Client: The target is bacterial dephospho-CoA kinase, which catalyses the last step of coenzyme A synthesis.

Target sequence: MHVFGLTGGIASGKSTVTRVLRELGAVVLDADVIAREVVEPGTPGLAAVAARFPGVVGADGRLDRAKLGARVFADPAERAALNDITHPLVRQAFMDKLQALEAQGVAHVVYDVPLLIESGMHAWMEGVAVVWVPREVQKARLMSRDGLDDAAAESRLAAQLPLDDKRAHATWVIDNSGGQDATRAQVETMWRAMLARG

Starting minibinder: SFNMTEKEGINILRGVFKNMFKDLGLSEEFTEDFLQSPDFQEMKSLVEKMNATDDKDEKMKYYRQIMSKLLVFQEIYIFLIP

What is the site like?

Consultant: It is mostly helical, with some loops, and mixes nonpolar and charged side chains. All structures and outcomes here are computed, not measured.

Client: Binder E75, in helix 4, grazes target H87, L115 and S119. Does E75→S sacrifice predicted binding strength?

Consultant: Yes, a great deal. The binder shifts, S75 hydrogen-bonds to target A31's backbone, and binder I12 and V16 lose contacts around target S155. Glutamate may help set the pose, though its light contacts hardly explain the drop.

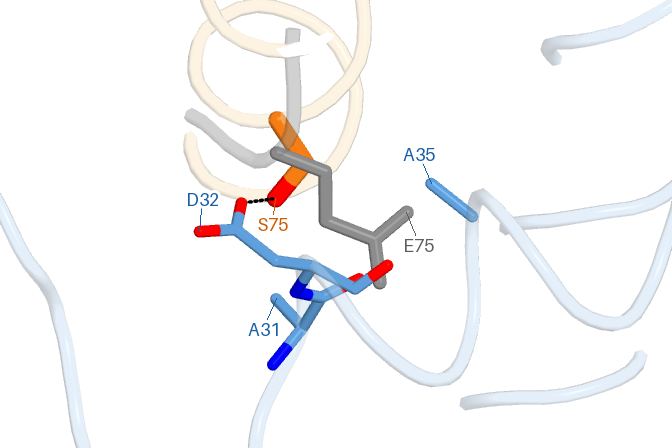
E75→S near target A31, D32 and A35, poses overlaid, with the old side chain gray, the new orange and target residues blue. Throughout, dashed lines are the polar contacts of just the one model drawn; the description keeps to bonds found in a majority of the models.

Client: Binder V16 rests on target S155, A158 and A159, M67 meets Q160 and L161, and L70 brushes A158. Is V16→N/M67→V/L70→I predicted to be the better binder?

Consultant: No, predicted far worse, with no reliable pose. Polar asparagine may suit those alanines poorly, but the substitutions cannot be separated.

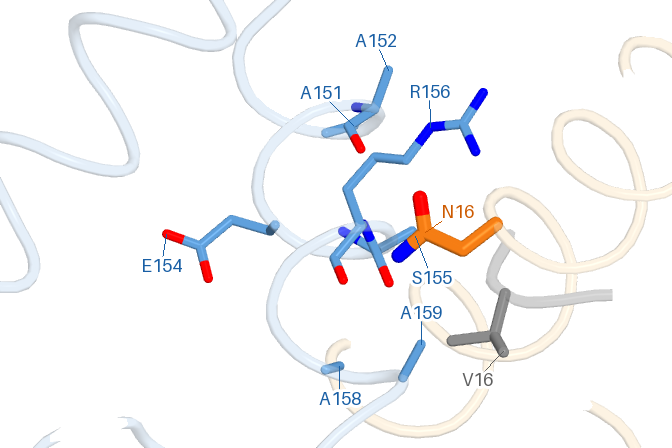
V16→N overlaid on the earlier pose, near target S155, A158 and A159.

Client: Besides V16 on that patch, binder I78 touches target L115, while K22 has no steady partner. Does the binder bind better with V16→I/K22→S/I78→E?

Consultant: No, the prediction is far worse. It docks differently, with I16 on target S119, G120, M121 and W124, and E78 skimming R65 and P114. A charge beside L115 could be responsible, but that is not isolated.

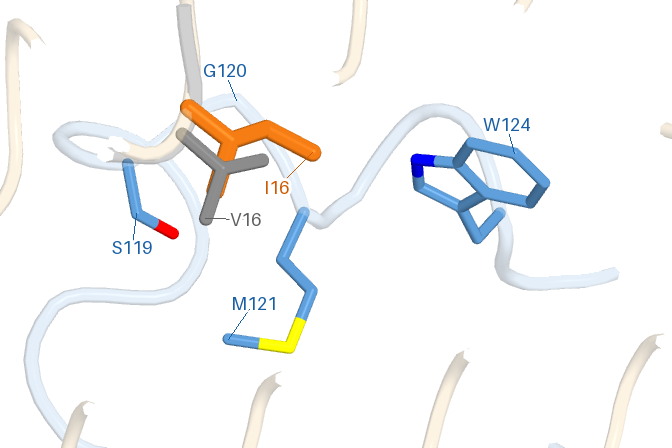
V16→I near target S119, M121 and W124, poses overlaid.

Client: Binder L71, in helix 4, lies against target L115, E118 and S119. Does L71→K reduce predicted binding?

Consultant: No, it increases it, and this becomes the baseline. K71 keeps only the E118 contact. A positive side chain probably suits that acidic neighbour, though no salt bridge appears.

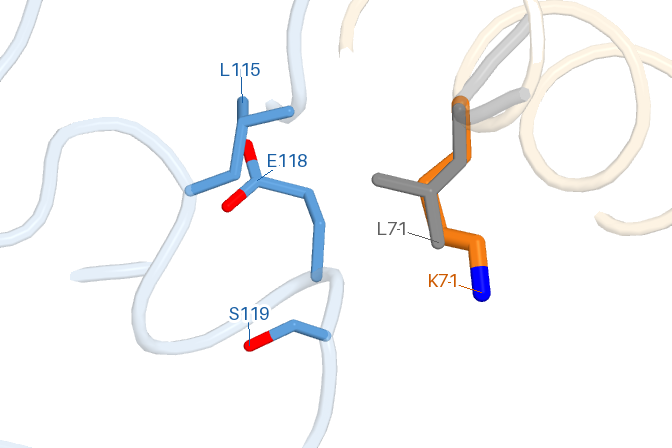
L71→K with target L115, E118 and S119.

Client: Binder Q41, in helix 3, makes no lasting target contact. Does Q41→L sacrifice strength?

Consultant: No, predicted strength is preserved. Leucine finds no partner either, which likely explains it. The baseline stands.

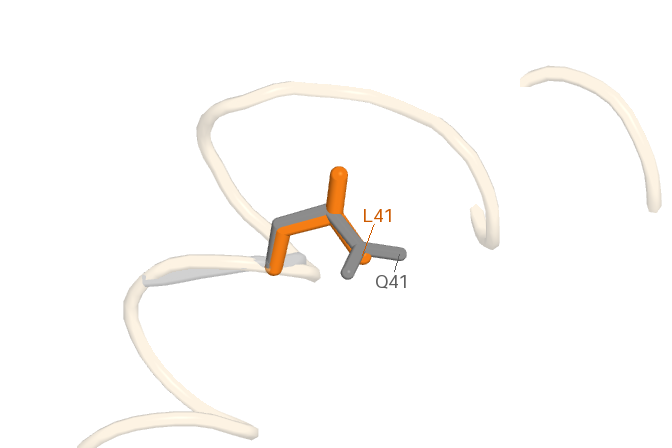
Q41→L, with no target residue close enough to draw.

Client: Binder F30 touches target A70 and F73, and I76 touches target F73 and R79. Binder L80 contacts target L68 and R65, hydrogen-bonding to the latter through backbone. Is F30→E/I76→V/L80→R predicted to be better?

Consultant: No, much worse, and no dependable pose emerges. Two nonpolar contacts become charged and another shrinks, plausibly disrupting the packing together.

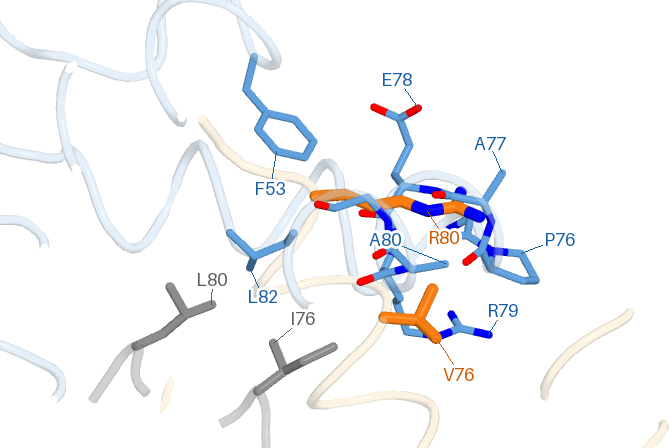
L80→R and I76→V overlaid on the earlier pose, near target P76, R79 and L82.

Client: Binder M67, in helix 4, now leans on target Q160. Is binding better with M67→Q?

Consultant: No, predicted about the same, so methionine stays. Glutamine lightly touches target A158, Q160, L161 and P162, suggesting that a similarly long polar side chain serves here too.

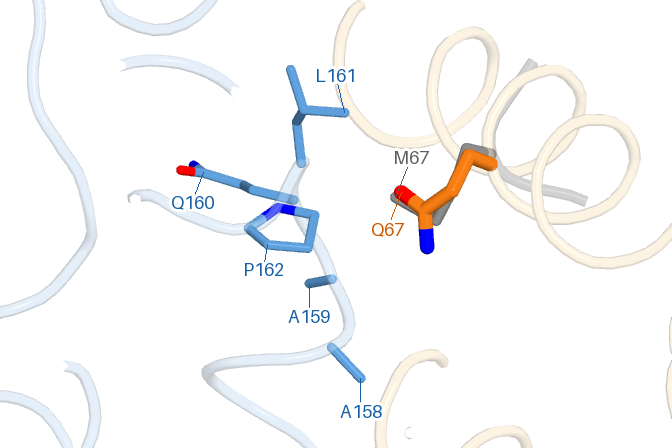
M67→Q with target A158 through P162.

Client: Binder D23, in helix 1, forms a salt bridge with target R156. Does D23→E reduce binding?

Consultant: No, modelled binding holds. Glutamate keeps the bridge, so the extra length seems immaterial. The baseline keeps aspartate.

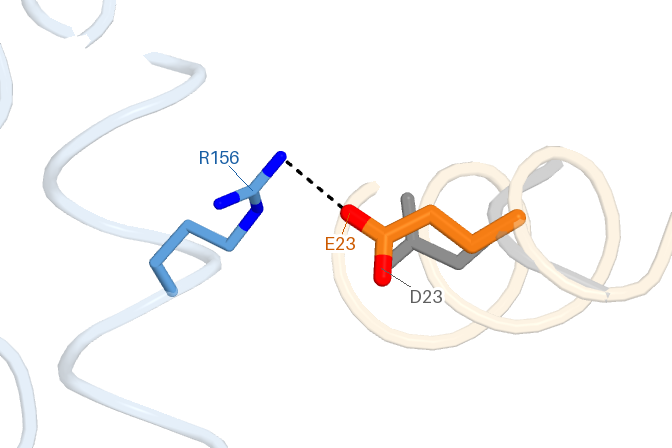
D23→E with target R156.

Client: Binder N19, one turn away, also touches target R156. Does N19→W sacrifice strength?

Consultant: No, computed strength is about equal, and the baseline is unchanged. Tryptophan covers target S155 and R156, but binder D23 loses its bridge and V16 its contact with target A158. Gains and losses may cancel.

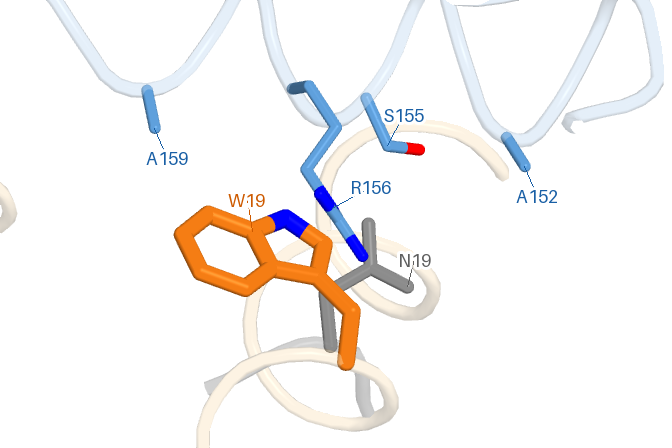
N19→W with target A152, S155, R156 and A159.

Client: Binder L26, in a loop, touches target A66 and A70, and I76 touches target F73 and R79. Binder F79 sits among target A35, V39, L82 and T86, with a backbone hydrogen bond to R65. Is L26→E/I76→P/F79→H predicted to be better?

Consultant: No, far worse, without a trustworthy pose. Proline could distort helix 4, and the other two put polar groups on largely nonpolar surfaces. Any might contribute.

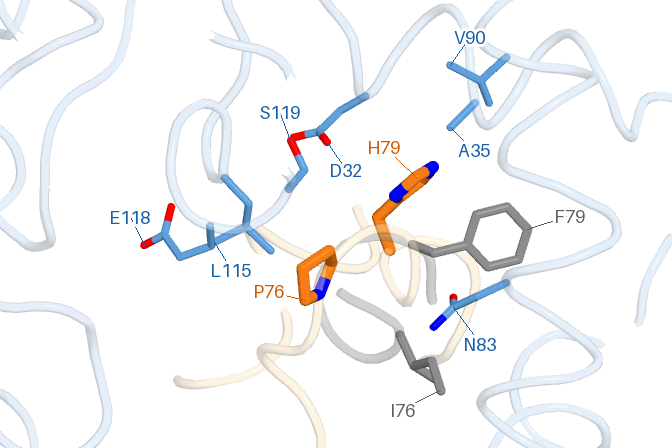
F79→H and I76→P near target D32, A35, N83 and L115.

Client: Binder S1 has no regular partner, N19 touches target R156, and Q74 touches target A159. Is binding better with S1→R/N19→F/Q74→M?

Consultant: Yes, predicted better, and all three enter the baseline. R1 forms a salt bridge with target D165, F19 spreads over S155, R156 and A159, and M74 stays on A159. Binder V16 loses target A158. Charge pairing and added nonpolar cover may both help, but no single substitution can take the credit.

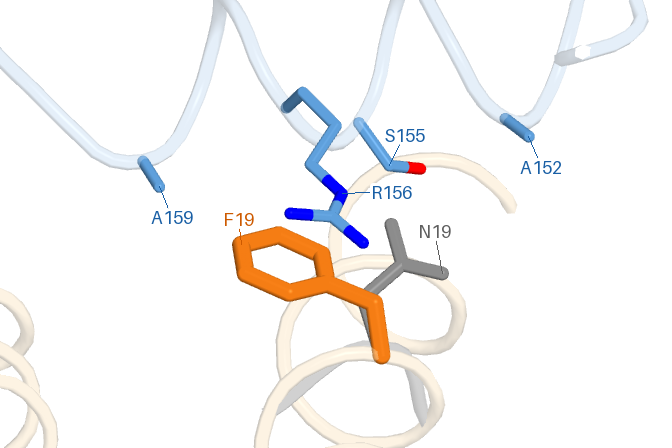
N19→F with target A152, S155, R156 and A159.

Client: Binder I76 still sits against target F73 and R79. Does I76→M reduce binding?

Consultant: No, predicted binding holds, and isoleucine stays. Methionine also reaches target V72 and L82, while target F73 gains binder L80 and loses binder M20. Either nonpolar side chain appears adequate.

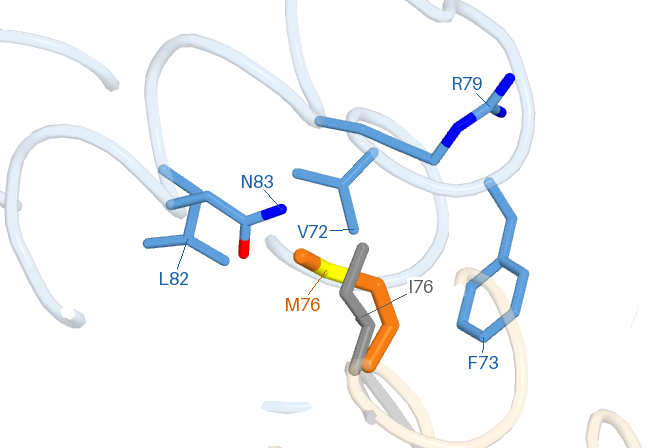
I76→M with target V72, F73, R79 and L82.

Client: Binder I78, late in helix 4, rests on target L115. Does I78→L sacrifice strength?

Consultant: No, modelled strength is preserved, leaving the baseline as it is. Leucine, similar in size and chemistry, keeps that contact, though binder M20 loses target F73.

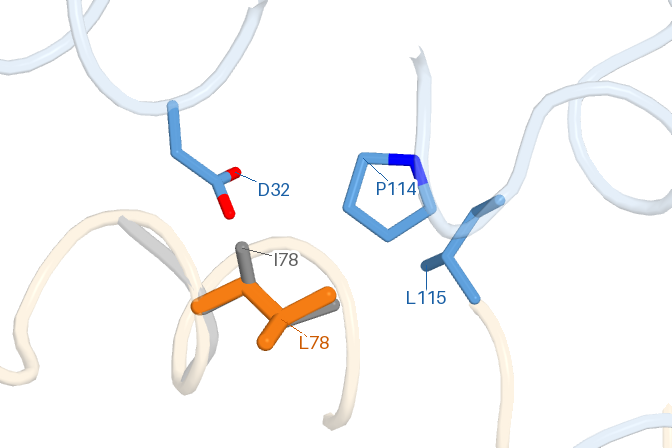
I78→L with target D32, P114 and L115.

Client: Binder V16 now touches target S155 and A159. Is V16→I alone predicted to be better?

Consultant: No, predicted comparable, so valine stays. Isoleucine adds target A158, while binder M20 loses target F73. This suggests the earlier change of pose involved K22→S or I78→E, although the baseline has since changed.

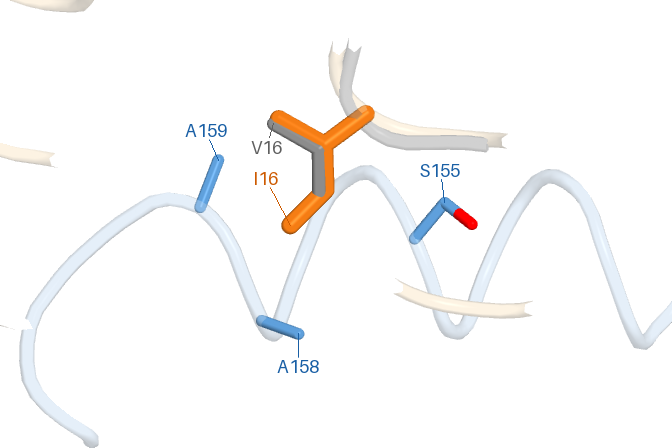
V16→I with target S155, A158 and A159.

Client: Back at binder I78, against target L115, is binding better with I78→N?

Consultant: No, predicted about the same, and it is not adopted. Asparagine only skims target D32, P114 and L115, while binder F79 gains target L63 and binder L80 gains target F73. Close nonpolar packing at 78 seems dispensable.

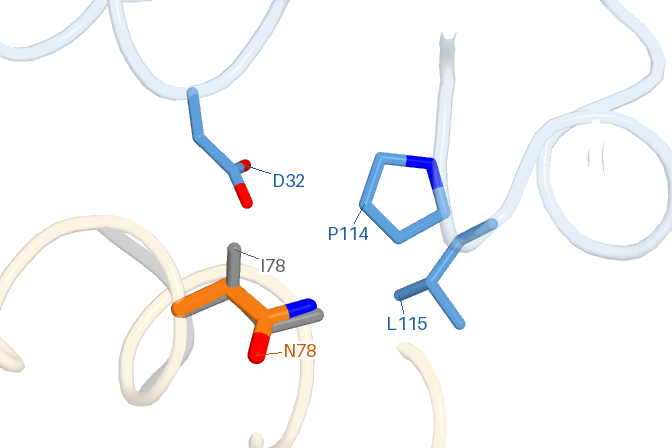
I78→N with target D32, P114 and L115.

Client: Which design is best overall?

Consultant: The one carrying S1→R/N19→F/L71→K/Q74→M, with a confidently modelled interface and better predicted binding than the start.

Final sequence: RFNMTEKEGINILRGVFKFMFKDLGLSEEFTEDFLQSPDFQEMKSLVEKMNATDDKDEKMKYYRQIMSKLKVFMEIYIFLIP

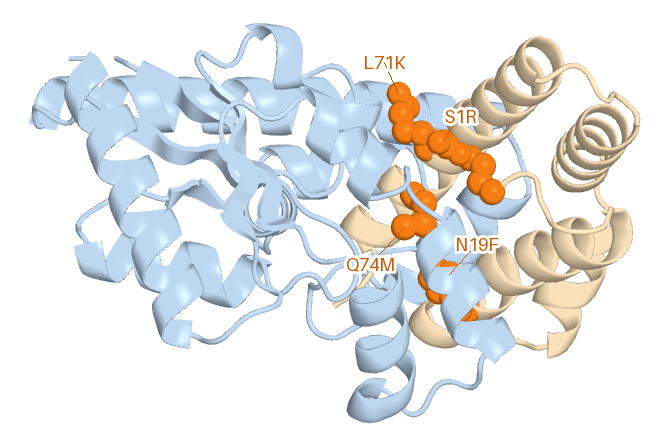
The final complex, target pale blue and binder pale orange, with side chains that differ from the start as orange spheres.

Client: What does this target want from a binder?

Consultant: The predictions favor a nonpolar framework flanked by complementary charges. Binder M20, F21, L24, F30, F73 and I76 surround target F73, while binder F79 covers target A35, V39 and L82, and binder L80 meets target R65 and L68. Of these, only position 76 is varied alone, and it accepts methionine.

They favor lysine at binder 71 beside target E118, and glutamate over serine at 75. As a set, they favor arginine at 1 by target D165, with phenylalanine at 19 and methionine at 74 on target A159. Either acid serves at binder 23 opposite target R156, and valine or isoleucine at 16. Binder positions 41, 67 and 78 tolerate the single substitutions tried.

They argue against charged or polar replacements at binder 16, 26, 30, 79 and 80, proline at 76 and glutamate at 78, though each of those warnings rests on combined substitutions.